# Tuning an antibody against a DUF982 protein

A histidine on a loop of the target, a DUF982 domain-containing protein from Hyphomicrobiales, sits between two aspartates of an antibody Fv, one from each chain. The structures and binding changes described here all come from computation, and none is measured.

Target sequence: MDRLLFDSPVQIRIGPESTQREVTTVKGAYEALVDWPHSKRSGPLYREAVEIVSAALAGTRTREAARRAFVAAADEIGIQV

Starting antibody: VH: QVQLQESGPGLVKPSETLSLTCTVSGFSVSSYDLHWVRQAPGKGLEWLGVIDYSGFTYYNTPFTSRLTISVDTSKNQFSLKLSSVTAADTAVYYCARFSSSEADHWGQGTLVTVSS VL: EIVLTQSPDFQSVTPKEKVTITCRASQSVSDLLHWYQQKPDQSPKLLIKHASTLQSGIPSRFSGSGSGTDFTLTINSLEAEDAATYYCQQDLLTSTTFGQGTKLEIK

Folding the sequences together gives this model.
Amino acid sequence: MDRLLFDSPVQIRIGPESTQREVTTVKGAYEALVDWPHSKRSGPLYREAVEIVSAALAGTRTREAARRAFVAAADEIGIQV
Amino acid sequence: QVQLQESGPGLVKPSETLSLTCTVSGFSVSSYDLHWVRQAPGKGLEWLGVIDYSGFTYYNTPFTSRLTISVDTSKNQFSLKLSSVTAADTAVYYCARFSSSEADHWGQGTLVTVSS
Amino acid sequence: EIVLTQSPDFQSVTPKEKVTITCRASQSVSDLLHWYQQKPDQSPKLLIKHASTLQSGIPSRFSGSGSGTDFTLTINSLEAEDAATYYCQQDLLTSTTFGQGTKLEIK
């Protein structure tokens, strides 16, 4: 049983080649946030996502909260497919 | 093979502008986050700033009024200008390529001395 | 801003001993904490990425552990060539920070 697996994947398009990326876990969301270019990291939803996704990895927030926060951050910069 | 090399004057007078260029090979400057880091003699590493692969720059807070980082894609180079230098800016200056969040390749470093 | 605090600042060590260096982050960075070695008059060299992944070409006596805020670099059976300054680093938000460094010297 994977406590960190999302109920459904999040599809994003980011990176220097703008390739589509499927994010299926809380850890995957955290790694994707770190791959954001610095120009995409200054918004309030990005900072909230970093905090909530980190907390979910540490076991103090749920994977559902992490997924919602990650989607909000992706929407903030228009990269959700 | 990936390489970065700093170049520029090793001696700069106070109040003038320190100007350095990092020439890279083995990758395109437009595909990675490119950072400048410096190290004063006997001191630790101090991050100066980044130009990300989208072309945007972010500077460490103490340097926001004096620092410019730019890229020249046609020469596969990126550059640093630090205005109004003082003796406190004497350091070895490194350029570095970041892969995601870690610096996987560094230049050899170049010492810049600020002295009358 | 995420502050990284290393411990100790300096350690004099005997060859073949196990050495442990710690790095504490002021807020969670998950496993996205990296370690560098810098020998005198050289550029820093990446040792460990993502808390525990050994960089290609780095000897297996180096290992890393931790997640969140508390991280450890371990050198199992220290060699004379490991005398250097070690830095932890993160780049999670808009700025990179380095720890203040830990200098290892050989007795």
């Amino acid at each position: 049983m994977d406590r960190l697996l999302f109920d459904s994947p999040v599809q994003i398009r980011i990176g220097p080649e703008s390739t589509q990326r499927e994010v299926t876990t809380v850890k995957g969301a955290y790694e994707a946030l770190v791959d954001w270019p610095h120009s995409k990291r200054s918004g309030p939803l990005y900072r909230e996502a970093v905090e909530i996704v980190s907390a979910a990895l540490a076991g103090t927030r749920t994977r559902e909260a992490a997924r919602r926060a990650f989607v909000a951050a992706a929407d903030e910069i228009g990269i959700q497919v | 093979q990936v390489q970065l090399q700093e170049s520029g004057p090793g001696l700069v007078k106070p109040s003038e502008t320190l100007s350095l260029t990092c020439t890279v090979s083995g990758f395109s400057v437009s595909s990675y986050d490119l950072h400048w880091v410096r190290q004063a003699p006997g001191k630790g590493l101090e991050w100066l700033g980044v130009i990300d692969y989208s072309g945007f720059t972010y500077y460490n807070t103490p340097f926001t009024s004096r620092l410019t980082i730019s890229v020249d894609t046609s020469k596969n180079q990126f550059s640093l200008k630090l205005s109004s230098v003082t003796a406190a800016d004497t350091a070895v200056y490194y350029c570095a390529r970041f892969s995601s969040s870690e610096a996987d390749h560094w230049g050899q470093g170049t010492l810049v001395t600020v002295s009358s | 801003e995420i502050v990284l605090t290393q411990s100790p600042d300096f350690q004099s060590v005997t060859p073949k001993e196990k050495v442990t260096i710690t790095c504490r982050a002021s807020q969670s960075v998950s496993d996205l904490l990296h370690w560098y070695q810098q020998k005198p008059d050289q550029s820093p060299k990446l040792l460990i990425k993502h808390a525990s992944t050994l960089q290609s070409g780095i000897p297996s006596r180096f290992s890393g552990s931790g997640s969140g805020t508390d991280f450890t670099l371990t050198i199992n059976s220290l060699e004379a060539e490991d005398a250097a300054t070690y830095y932890c680093q993160q780049d999670l938000l808009t700025s990179t920070t380095f720890g203040q460094g830990t200098k290892l010297e050989i007795k």

Numbering is sequential along each chain. Antibody residues are marked heavy or light, and all others belong to the target.

The histidine is His38, hydrogen-bonded to heavy Asp33 and light Asp91. The heavy chain also covers neighbouring Pro37 and Ser39, while the light chain meets Arg41 and a helical surface formed by Tyr30, Val34, Tyr46, Arg47 and Val50. Each design is built on and compared with the reference, the best design so far, initially the starting antibody.

1. What does light Leu92Tyr do? It is predicted to bind worse. This CDR-L3 leucine rests against Val50, and the tyrosine design yields no reliable model of the complex. The ring may be too bulky for the spot.

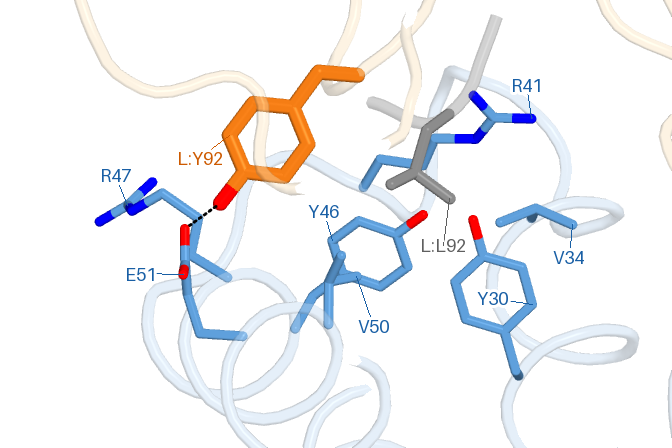
Light Leu92Tyr, with the old side chain gray, the new one orange and target residues, including Tyr46 and Val50, blue. The close-ups each come from a single predicted structure, whose polar contacts are dashed; some don't hold up in repeat predictions, and the text doesn't count them.

2. How does light Leu32Lys fare? The change is predicted to be deleterious. The leucine, in CDR-L1, lies against Tyr30 and Val34. Lysine cannot be placed with confidence, but its charge plausibly suits this hydrophobic patch poorly.

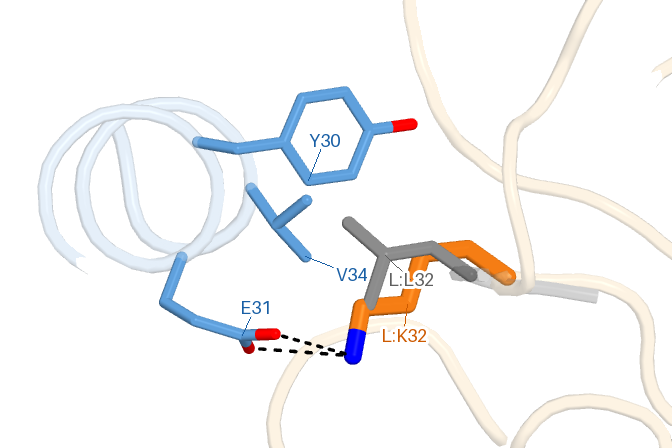
Light Leu32Lys beside target Tyr30, Glu31 and Val34.

3. What about light Thr94Tyr? Predicted binding is far worse. The CDR-L3 threonine nestles against Arg41 and Ser42. The new arrangement is uncertain, though a large ring probably lacks room so close to the target loop.

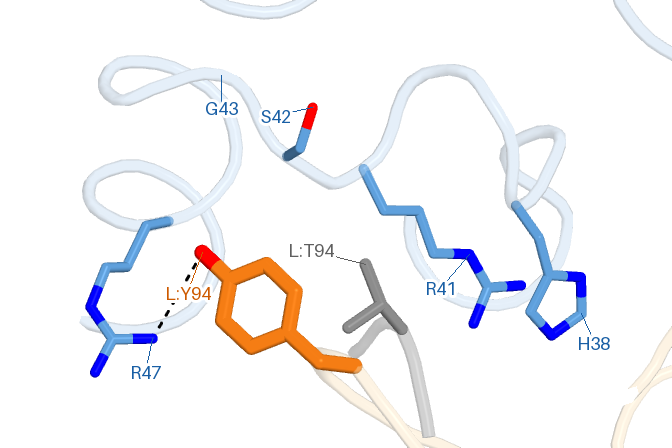
Light Thr94Tyr with target His38, Arg41 and Ser42.

4. What comes of light Leu32Met/Leu92Met/Thr94Ser? The combination is predicted to bind worse. The original side chains touch Tyr30 and Val34, Val50, and Arg41 and Ser42, respectively. With three changes and no dependable structure, the loss cannot be assigned to any one.

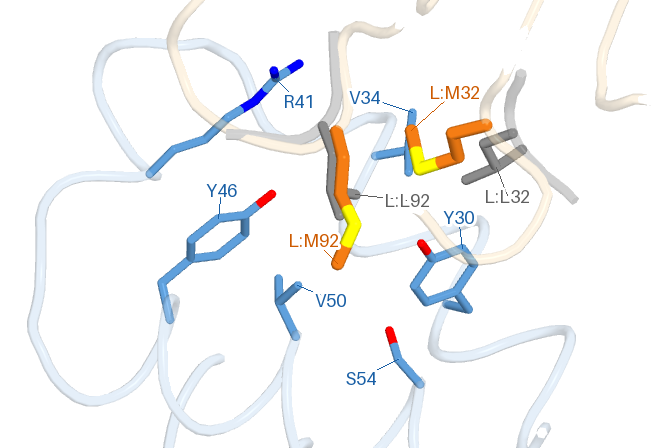
Light Leu32Met/Leu92Met overlaid on the earlier pose, near target Tyr30, Val34 and Val50.

5. What happens with heavy Asp52Ser? It is predicted to be strongly deleterious. This CDR-H2 aspartate leans on Pro37 and hydrogen-bonds to the Ser39 side chain and the backbone of His38 and Ser39. Serine's placement is unresolved, but it may be too short to do the same.

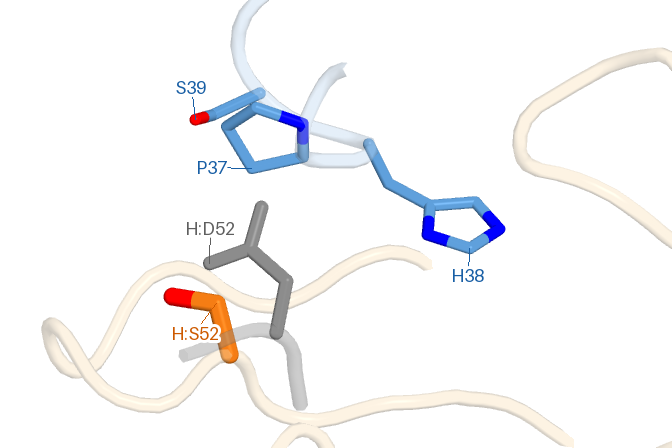
Heavy Asp52Ser overlaid on the earlier pose, with target Pro37, His38 and Ser39.

6. How does light Asp31Gly compare? It is predicted to be neutral and is not kept. The CDR-L1 aspartate only grazes Tyr30, and glycine only grazes Tyr30 and Ser54. Other light-chain packing shifts, but this side chain appears to contribute little.

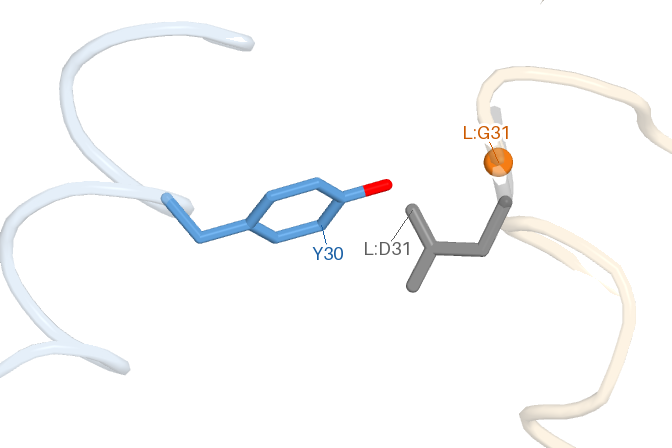
Light Asp31Gly beside target Tyr30, with the old binder overlaid on the new pose.

7. What is the effect of heavy Asp33Phe? The design is predicted to bind far worse. Phenylalanine cannot make the hydrogen bond that this CDR-H1 aspartate offers His38. It may also crowd the histidine, although no trustworthy structure is available to confirm that.

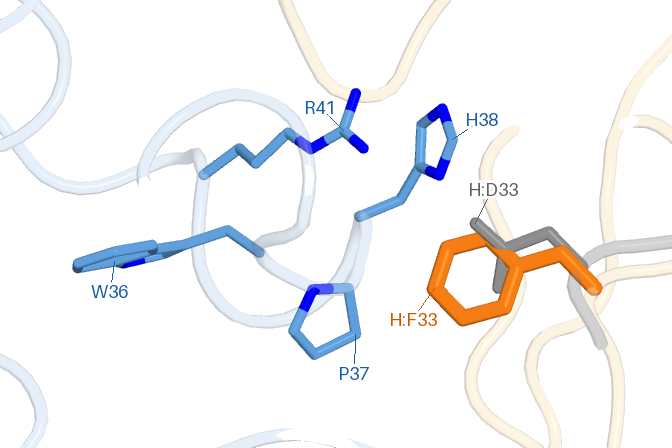
Heavy Asp33Phe overlaid on the earlier pose, near target Pro37, His38 and Arg41.

8. And heavy Asp52Gly? Predicted binding is far worse. Glycine removes the side chain that engages Pro37, His38 and Ser39, and the binding geometry becomes uncertain. Together with the serine result, this suggests that the loop needs the aspartate's carboxylate.

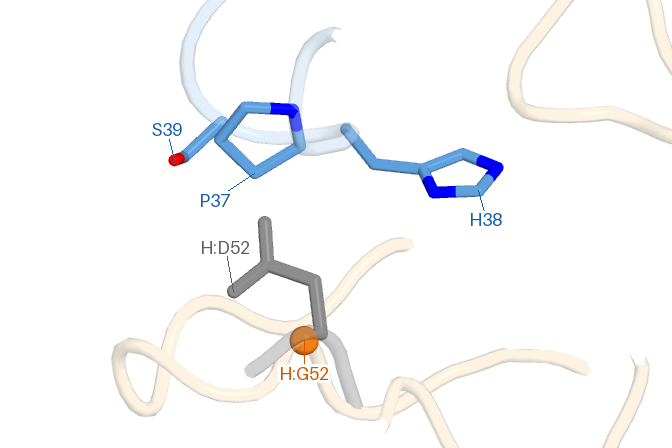
Heavy Asp52Gly overlaid on the earlier pose, with target Pro37, His38 and Ser39.

9. What does heavy Ala103Pro do alongside light Leu32Met/Thr96Ser? The set is predicted to be neutral, so the starting antibody remains the reference. Light Met32 keeps Val34 and trades Tyr30 for Val50, while the other two positions make no lasting contact before or after. Light Asp91 loses its His38 hydrogen bond and Arg41 salt bridge, and the contacts do not clearly explain why there is no net cost.

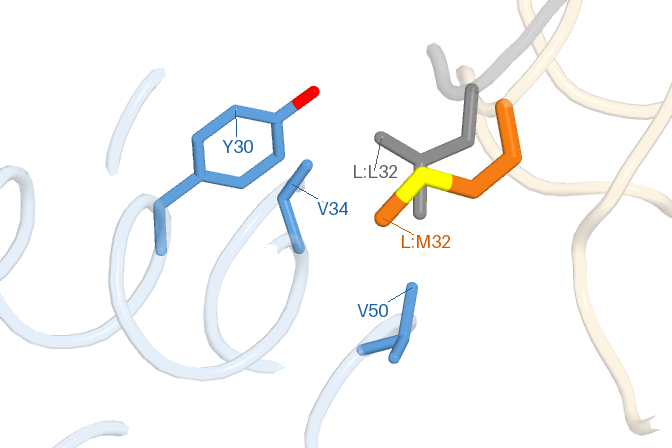
Light Leu32Met with target Tyr30, Val34 and Val50, the old binder overlaid on the new pose.

10. How does heavy Ser101Arg fare? It is predicted to bind better and becomes the reference. The CDR-H3 serine merely brushes Val34, whereas arginine lies against Val34 and Arg41 and hydrogen-bonds to Tyr46 and the backbone of Leu33 and Val34. Its reach apparently outweighs both the nearby positive charge of Arg41 and the loss of CDR-H2 hydrogen bonds to Ser39 and Gly15.

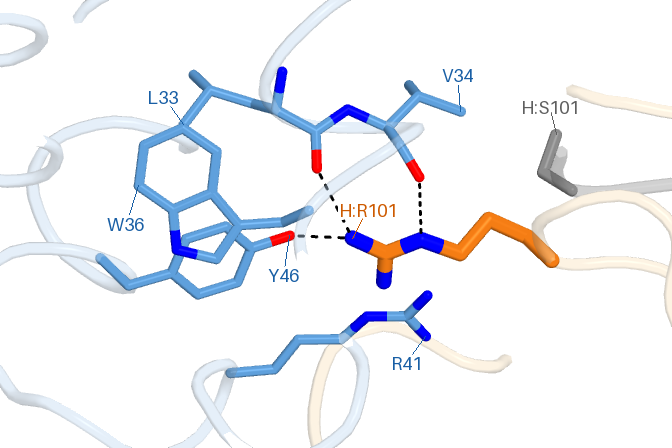
Heavy Ser101Arg among target Leu33, Val34, Arg41 and Tyr46.

11. What about heavy Ser31Thr/Tyr53Trp with light Leu93Ile? Together they are predicted to be strongly deleterious. In the reference, heavy Ser31 skims Pro16, heavy Tyr53 covers Gly15 and Pro16, and light Leu93 meets Tyr46. The new complex cannot be modelled reliably, leaving the responsible change unknown.

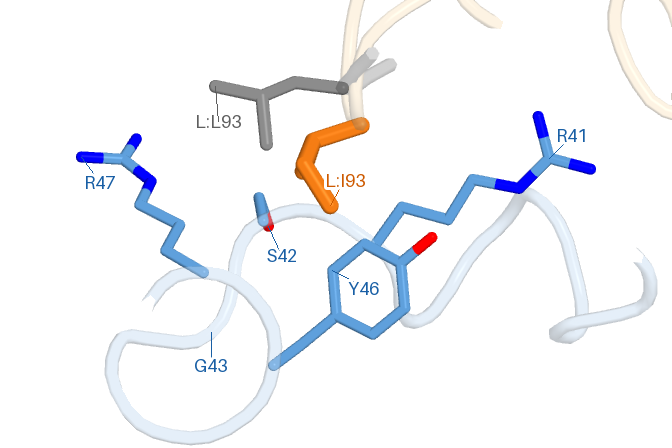
Light Leu93Ile overlaid on the earlier pose, near target Arg41, Tyr46 and Arg47.

12. What does light Thr94Ser do alone? It is predicted to be beneficial and joins the reference. Serine retains threonine's backbone hydrogen bond to His38 and replaces its packing with hydrogen bonds to the backbone of His38, Ser39, Arg41 and Ser42. Shedding a methyl group may let the hydroxyl settle into the loop, and the CDR-H2 bonds to Ser39 and Gly15 also return. Design 4 included this change, so a combination can conceal a useful member.

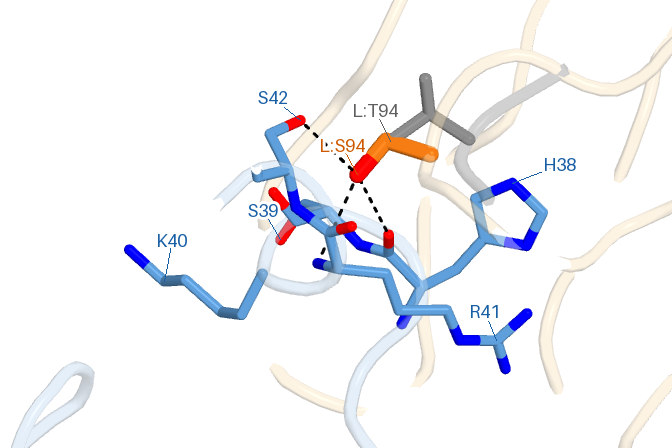
Light Thr94Ser beside the target loop from His38 to Ser42.

13. What comes of heavy Ser100Asn with light Leu93Phe/Ser95Pro? This design is predicted to bind far better, and all three changes carry forward. Light Leu93 touches Arg41 and Arg47, while the phenylalanine spans Tyr46, Arg47 and Val50. Heavy position 100 stays peripheral, light position 95 stays without stable contact, and heavy Asp33 gains hydrogen bonds to His38 while losing a salt bridge to Arg41. Aromatic packing and a loop stiffened by proline are plausible contributors, but neither is tested alone.

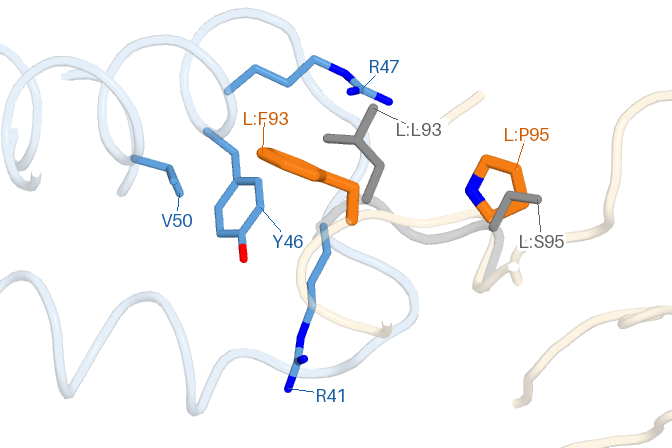
Light Leu93Phe/Ser95Pro with target Arg41, Tyr46, Arg47 and Val50.

14. How does heavy Asp52Ser behave on this reference? Once again, predicted binding is far worse. Here the aspartate sits against Pro37 and Ser39 and hydrogen-bonds to the latter, while serine gives no dependable arrangement. Gains elsewhere do not seem to make the aspartate expendable.

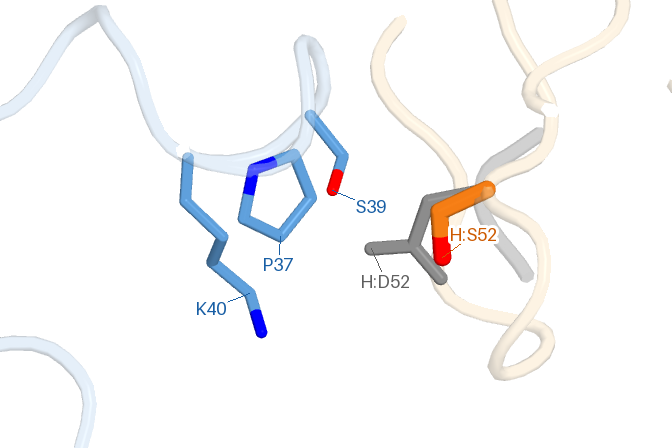
Heavy Asp52Ser overlaid on the earlier pose, with target Pro37, Ser39 and Lys40.

15. What happens with heavy Phe56Asp? It is predicted to be deleterious. The CDR-H2 ring's packing against Lys40 gives way to a salt bridge with the same lysine, and heavy Asp33 loses touch with Pro37. Pairing charges means stripping away some of their water, which may leave the bridge worth less than the packing.

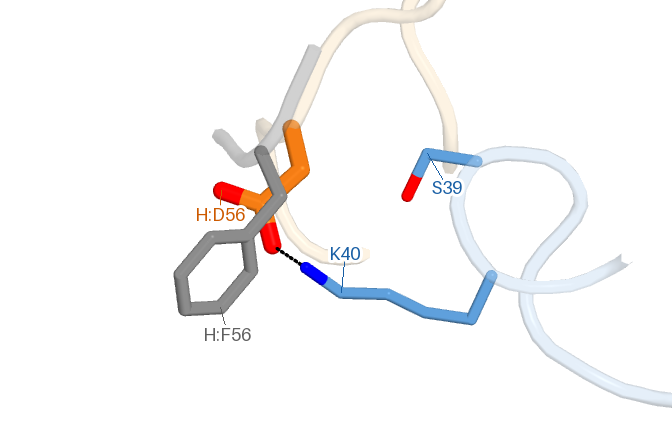
Heavy Phe56Asp beside target Ser39 and Lys40.

16. What is the effect of light Thr96Ile? Predicted binding is about the same, and the reference stands. The CDR-L3 threonine hardly reaches His38, whereas isoleucine rests against it, and heavy Asp52 gains a salt bridge to Lys40. Why these additions bring no benefit is unclear.

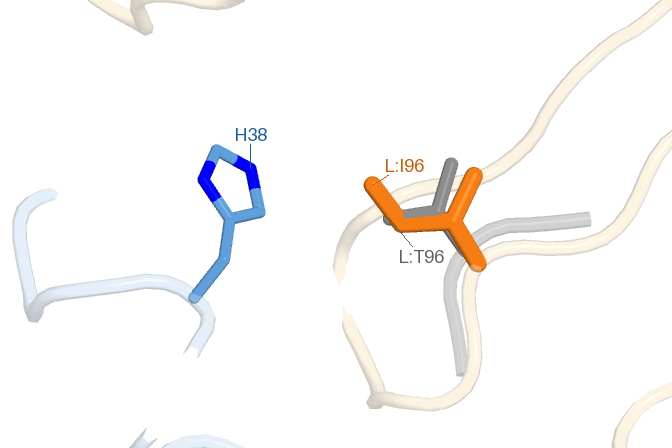
Light Thr96Ile beside target His38.

17. How does light Asp91Leu compare? It is predicted to bind worse. Leucine keeps this CDR-L3 position's backbone hydrogen bond to Arg41 but loses the hydrogen bond and packing with His38. Heavy Asp33 also loses its bond to the histidine's side chain, and new heavy-chain contacts with His38 and Arg41 apparently fail to compensate.

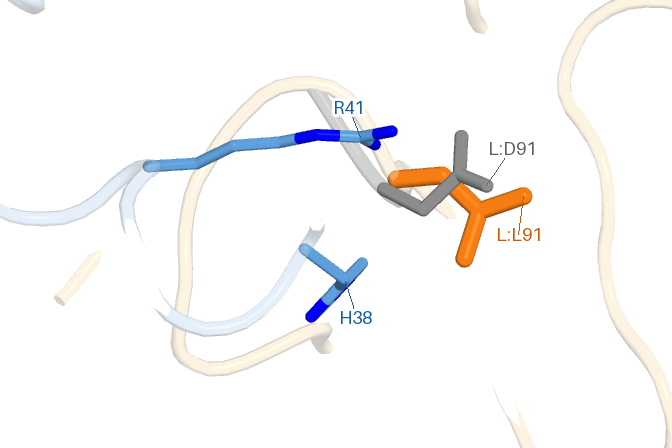
Light Asp91Leu with target His38 and Arg41.

The best overall is design 13, which carries heavy Ser100Asn/Ser101Arg and light Leu93Phe/Thr94Ser/Ser95Pro. It is predicted to bind far better than the start, with a confidently modelled interface.

Final antibody: VH: QVQLQESGPGLVKPSETLSLTCTVSGFSVSSYDLHWVRQAPGKGLEWLGVIDYSGFTYYNTPFTSRLTISVDTSKNQFSLKLSSVTAADTAVYYCARFSNREADHWGQGTLVTVSS VL: EIVLTQSPDFQSVTPKEKVTITCRASQSVSDLLHWYQQKPDQSPKLLIKHASTLQSGIPSRFSGSGSGTDFTLTINSLEAEDAATYYCQQDLFSPTTFGQGTKLEIK

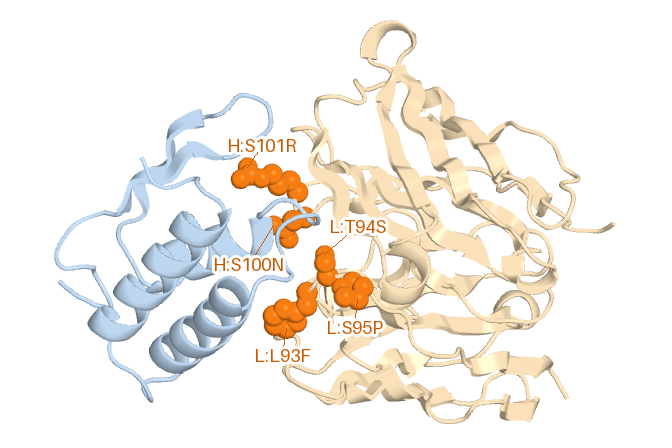
The final complex, with the target pale blue, the antibody pale orange and side chains that differ from the start as orange spheres.

For this target, the predictions favor precise polar contacts with the loop from Pro37 to Ser42. That means aspartates at heavy 33 and light 91 for His38, another at heavy 52 for Ser39, and a small serine at light 94 for the loop's backbone. They also favor a long arginine at heavy 101, although its partners vary: in the final model it forms a salt bridge with Asp35, near the like-charged Arg21.

Around this core, they favor hydrophobic packing, with leucines at light 32 and light 92 against Val34 and Val50, and phenylalanine at heavy 56 against Lys40. Phenylalanine at light 93 and tyrosine at heavy 53 also look suitable, though only combined changes support them. The predictions argue against replacing the three core aspartates, putting tyrosine at light 92 or light 94, and trading packing for charge at light 32 or heavy 56.